Interviewer: How does a binder grip a site that mixes an exposed strand edge, greasy side chains and scattered charges? That is the problem posed by this DUF3850 domain-containing protein from Bacilli.

The target sequence: MNPSDSINLRFDHKLKILPEYYYAVEDGRKTFEIRKNDRGFHLGQTVLLQKHSESRYTGDNILVEITYMTDYEQKDGYVVFGFRKLFEIPGKFNDEEEQSDE

The starting minibinder, 82 residues long: QSLDDIEDDEEEAMEELLEQVPDRKIRRVIRRFMRRRVRLFKKAAKARGQTYRRLRRIVRTENRSIIRLYQSGIMEVHPANQ

The two are predicted to dock like this:
Amino acid sequence: MNPSDSINLRFDHKLKILPEYYYAVEDGRKTFEIRKNDRGFHLGQTVLLQKHSESRYTGDNILVEITYMTDYEQKDGYVVFGFRKLFEIPGKFNDEEEQSDE
Amino acid sequence: QSLDDIEDDEEEAMEELLEQVPDRKIRRVIRRFMRRRVRLFKKAAKARGQTYRRLRRIVRTENRSIIRLYQSGIMEVHPANQ
């Protein structure tokens, strides 16, 4: 148990991402998302991509920054945003690291 | 090169990055954070069978990112006793 030092990450949005796509982002193969724009995504905003599998969050996250946006040829209300990876957040590094059993 | 060597091998590069953080209390918090993450990346590298070269690249990339995120205000660092 460490003292009251803390580190917090600021982000504008949170999105669930399936493991297959999470790994592609992690590897630098996937640099975009196609999403319903129900939250008002904008250039320069940060998005926490939260790995989600079998009805739960794994605790693994990737922070990205929106660097490009377009709705060209998308269904109404949908946007494509491109991003660059800023930071990988392994599950055991979340503020709520559980110490069950001990 | 053994994956177990990564923590000691990367200390000098980490300290060079930390020179960009002048506040001593903040630097200490970030140093502890970086060291903890290196241990997590080492554990993951062992589980995934990664090479030492790949682990080193990950560590250096992530440590540089911490400095950038701190300087931009995305990462907020709060030392105790402020």

Designer: The binder pairs its strand with the target's edge, while its second and third helices cover target I7, F87 and F93. All structures and binding outcomes here are computed predictions, with nothing measured experimentally. I call the target's residues "target"; the others are the binder's.

Interviewer: The starting design is the current lead. What does I66->L do in the third helix?

Designer: Computed binding goes down. Both side chains rest against target F87, but R37 and L40 lose touch with target F93. Leucine's different branching may shift how the helices sit.

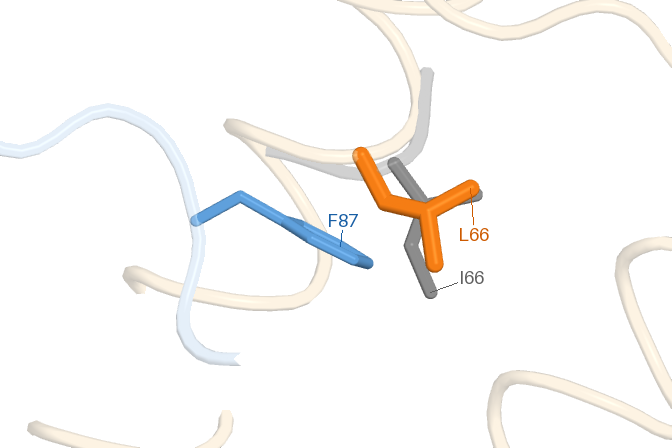
I66->L beside target F87, with the old side chain gray, the new one orange and target residues blue. The close-ups each come from a single predicted structure, whose polar contacts are dashed; a bond that most other predictions lack is treated as absent in the text.

Interviewer: And I74->V, on the strand?

Designer: Computed binding holds steady. Either residue makes a backbone hydrogen bond with target R10, which presumably has no need of isoleucine's extra carbon. The current lead keeps I74.

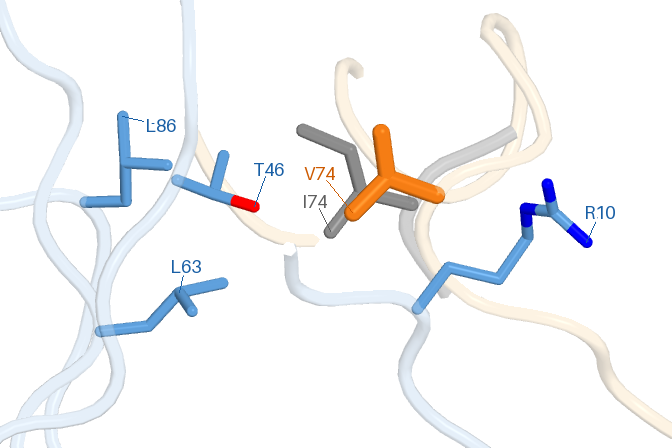
I74->V with target R10, T46, L63 and L86.

Interviewer: What about S65->D in the third helix?

Designer: There is no real change in computed binding. Serine and aspartate both just graze target L86, and the added charge finds no partner. S65 stays.

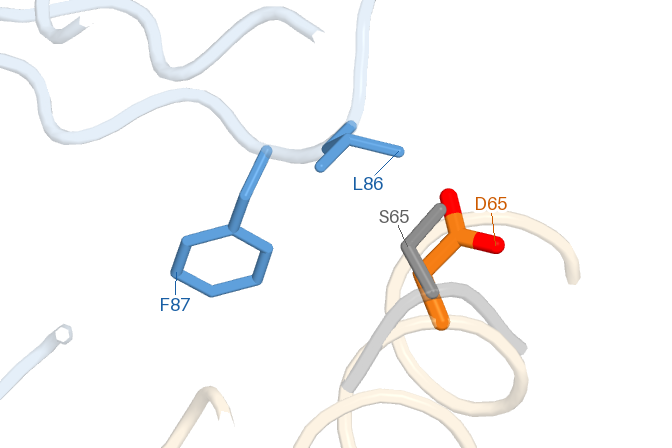
S65->D with target L86 and F87.

Interviewer: And S65->G?

Designer: That takes computed binding down. The light touch on target L86 disappears. Since aspartate is tolerated, the cost may come from having no side chain, which also makes a helix more flexible.

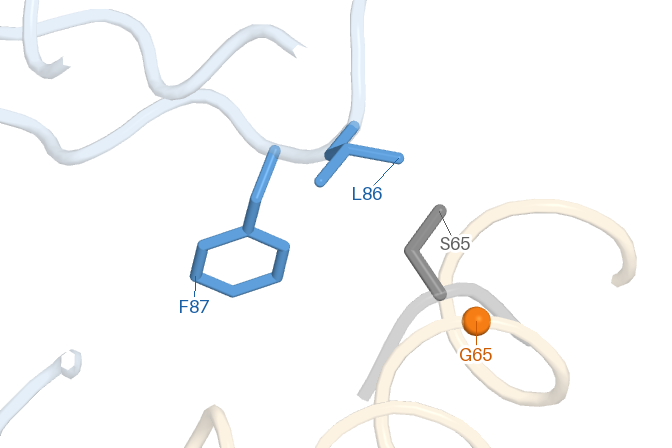
S65->G with target L86 and F87.

Interviewer: How does R36->A fare in the second helix?

Designer: Computed binding drops. Arginine lies against target F93 and forms a salt bridge with target E97. Alanine is too short for either and merely brushes target P3.

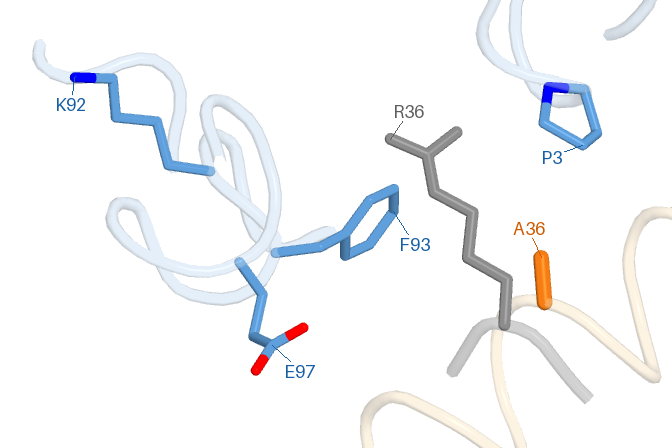
R36->A with target P3, K92, F93 and E97.

Interviewer: Back in the third helix, what about I66->K?

Designer: Down goes computed binding. Lysine still meets target F87, but R37 loses target F93 and V77 loses target I7. Taken with leucine, this suggests that isoleucine's particular shape matters beyond simply reaching the ring.

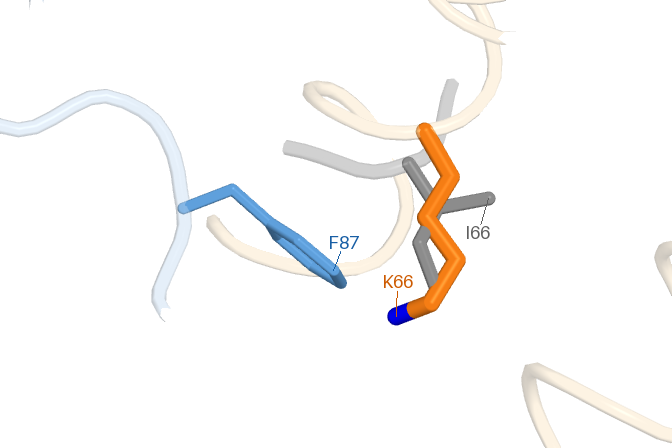
I66->K with target F87.

Interviewer: What happens with R36->G?

Designer: This mutant has lower computed binding. Glycine keeps none of arginine's contacts, and F33 and R37 also come away from target F93. As with alanine, the likely cost is losing a long, positive side chain.

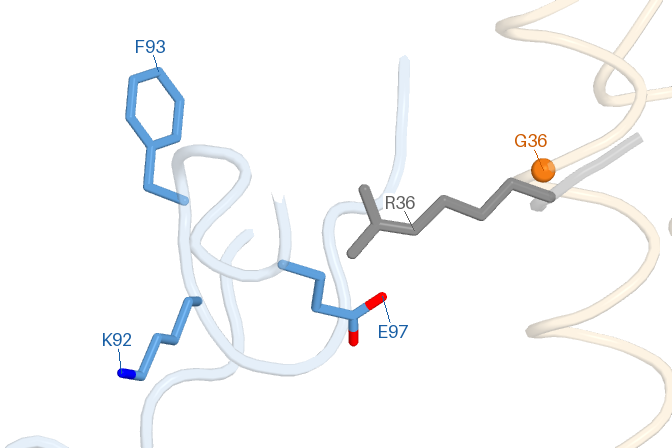
R36->G with target K92, F93 and E97.

Interviewer: And H78->L on the strand?

Designer: Computed binding falls. The backbone bond to target S6 survives, but nearby E76 loses its salt bridge with target R10. A greasy residue may be a poor match for this polar stretch.

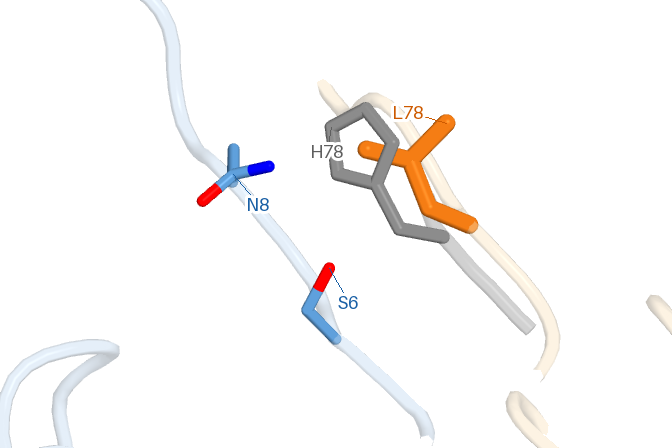
H78->L with target S6 and N8.

Interviewer: What does L40->A do in the second helix?

Designer: It leaves computed binding about level. Leucine leans on target F93, whereas alanine only skims it and target P90, so that contact seems dispensable here. The current lead retains L40.

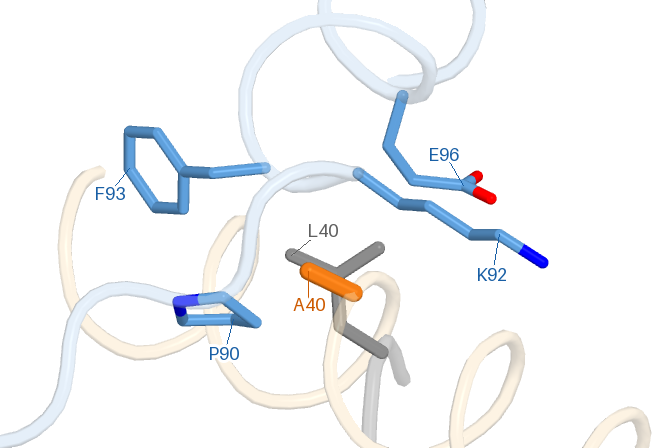
L40->A with target P90, K92, F93 and E96.

Interviewer: And G73->Y, in the loop before the strand?

Designer: Computed binding goes down sharply. Glycine lightly touches target R10, but the mutant cannot be placed reliably on the target, so there are no new contacts to read. Perhaps the turn needs glycine's flexibility or lacks room for a ring.

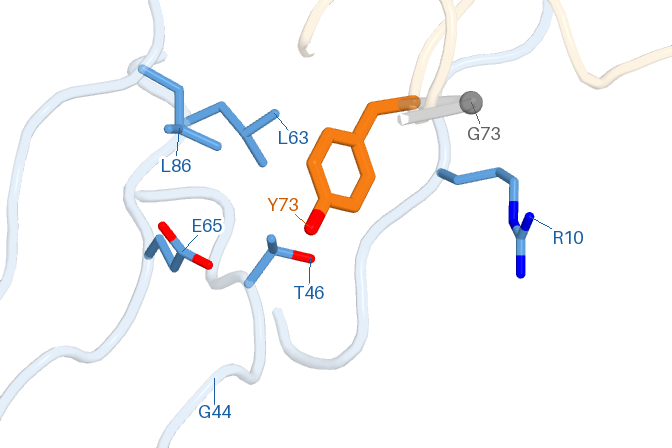
G73->Y with target R10, T46, L63 and L86.

Interviewer: What comes of E76->F on the strand?

Designer: It lowers computed binding. The backbone bond to target N8 remains, and the ring settles against that residue, but the salt bridge with target R10 is gone. The new contact apparently does not repay the loss.

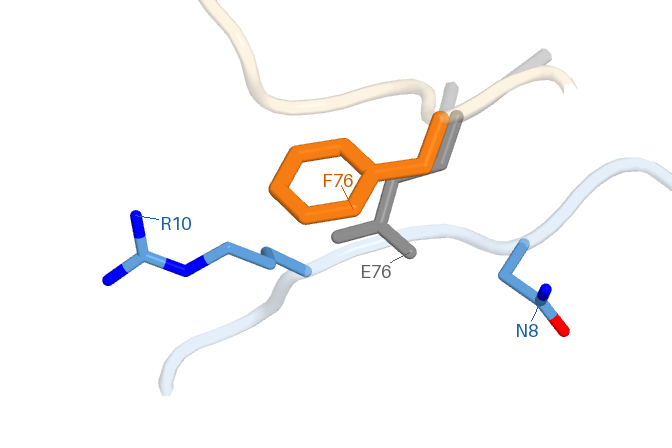
E76->F with target N8 and R10.

Interviewer: How about R54->P in the third helix?

Designer: Computed binding goes up, and this mutant becomes the current lead. Neither residue has a lasting contact with the target. Elsewhere, L40, F41 and R48 gain contacts with target P90, E88 and Y23 respectively, while R37 and M75 lose some packing. Proline restricts the backbone and may reposition the helices, though the contacts do not settle the cause.

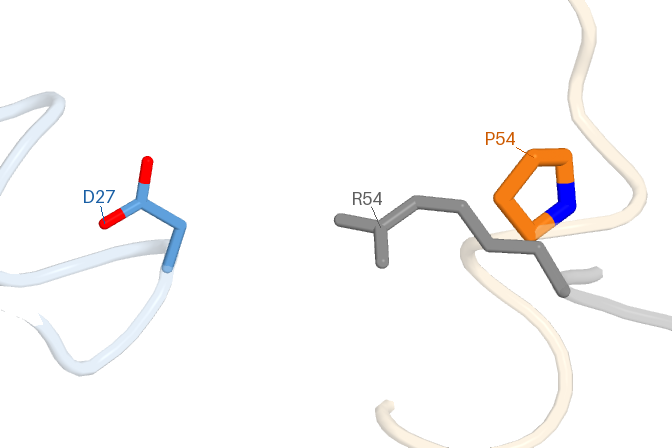
R54->P with target D27.

Interviewer: With P54 in place, what does the loop substitution P79->V do?

Designer: Computed binding declines. Both residues only graze target D5, and M75 actually gains contacts with target L9 and F87, so the contacts leave this unexplained. Proline may help steady the end of the strand.

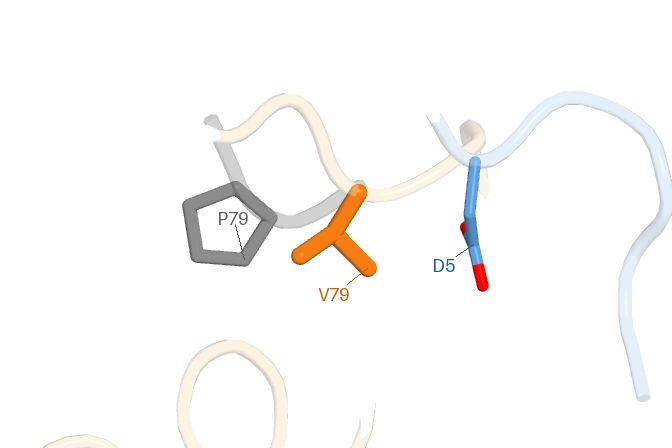
P79->V with target D5.

Interviewer: And R37->I in the second helix?

Designer: Computed binding is essentially unchanged. A hydrogen bond to the backbone of target E88 gives way to a hydrophobic contact with target F87. M75 gains packing while E62 loses its salt bridge with target K85, so the changes may cancel. R37 stays.

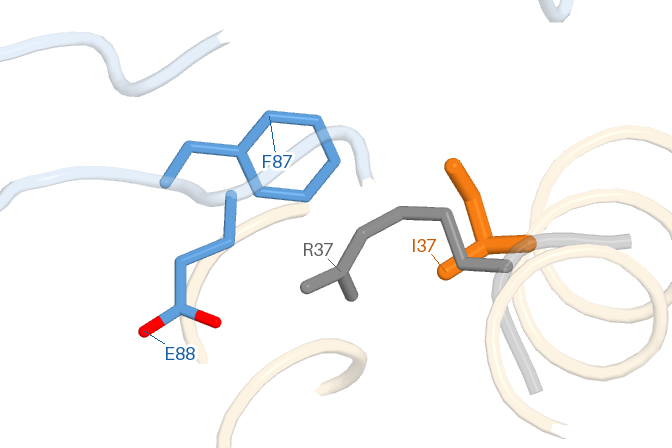
R37->I with target F87 and E88.

Interviewer: What about H78->N on the strand?

Designer: Computed binding stays about the same, and H78 is kept. The backbone bond to target S6 persists, as it does with leucine. Asparagine's better showing suggests a preference for polar side chains, although the two substitutions are made on different leads.

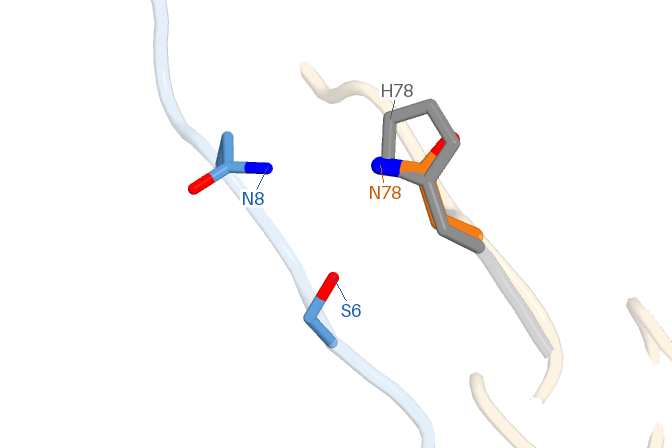
H78->N with target S6 and N8.

Interviewer: What does F41->K do in the second helix?

Designer: It sends computed binding up, and K41 joins P54 in the current lead. Phenylalanine lies against target E88 and P90, whereas lysine forms salt bridges with target E26 and E88. A positive charge seems to suit these acids better than a ring does, despite target K85 nearby. R48 loses its own bridge to target E26, while R36 gains a hydrogen bond to the backbone of target K92.

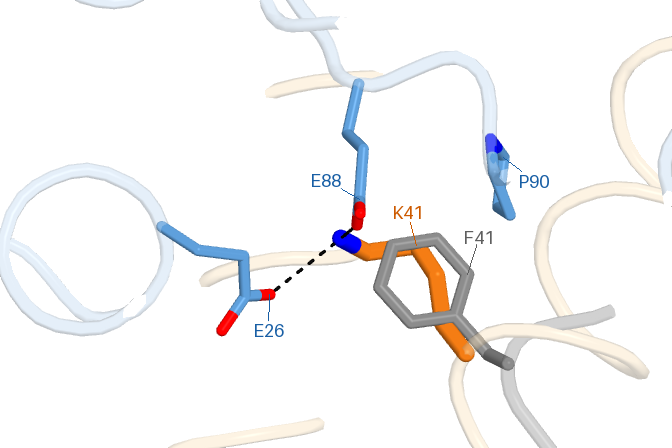
F41->K with target E26, E88 and P90.

Interviewer: And E62->K in the third helix?

Designer: Computed binding falls steeply. Glutamate nestles against target K85 and F87, forms a salt bridge with target K85 and is modelled hydrogen bonding to the backbone of target E88. Lysine keeps none of this, probably because target K85 repels it, and perhaps the binder's own K41 does too. E62 stays.

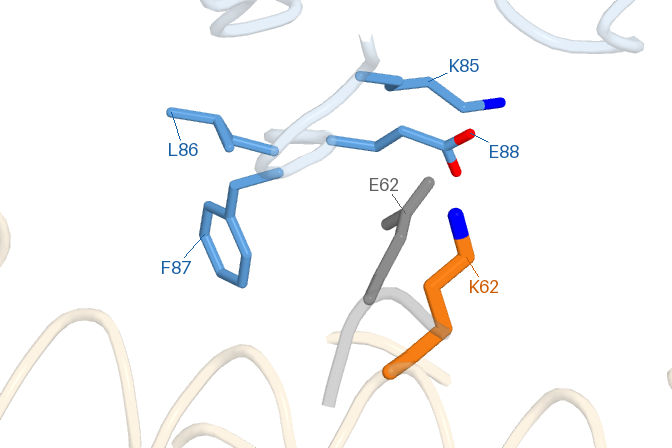
E62->K with target K85, L86, F87 and E88.

Interviewer: Which design comes out best overall?

Designer: The one carrying R54->P and F41->K. Its computed binding is far above the starting design's, and its interface is predicted with confidence.

Its sequence: QSLDDIEDDEEEAMEELLEQVPDRKIRRVIRRFMRRRVRLKKKAAKARGQTYRPLRRIVRTENRSIIRLYQSGIMEVHPANQ

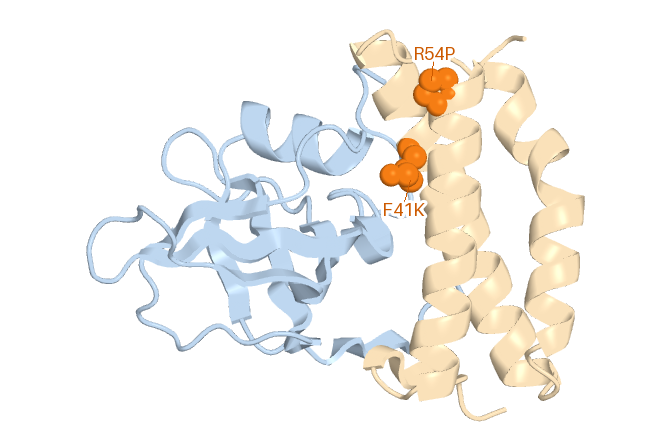
The whole final complex, with the target pale blue, the binder pale orange and the side chains from R54->P and F41->K as orange spheres.

Interviewer: So what does this target want from a binder?

Designer: The predictions favor a paired strand beside a hydrophobic core, with matched charges around it. I74, E76 and H78 bond through their backbones to target R10, N8 and S6. Valine also serves at 74, while 76 prefers glutamate to phenylalanine and 78 seems to prefer a polar residue. V29, F33, I66, L69 and M75 cover the patch around target I7 and F87. Only 66 is probed among these, and there isoleucine beats both leucine and lysine.

Around that core, the predictions favor a long arginine at 36 against target F93, lysine at 41 facing target E26 and E88, and glutamate at 62 beside target K85. Proline at 54 appears to help indirectly. There is some latitude for isoleucine at 37, alanine at 40 and aspartate at 65. The changes to avoid include trimming 36, putting glycine at 65 and swapping the proline at 79 for valine, with the largest predicted losses coming from tyrosine in place of the loop glycine at 73 and a reversed charge at 62.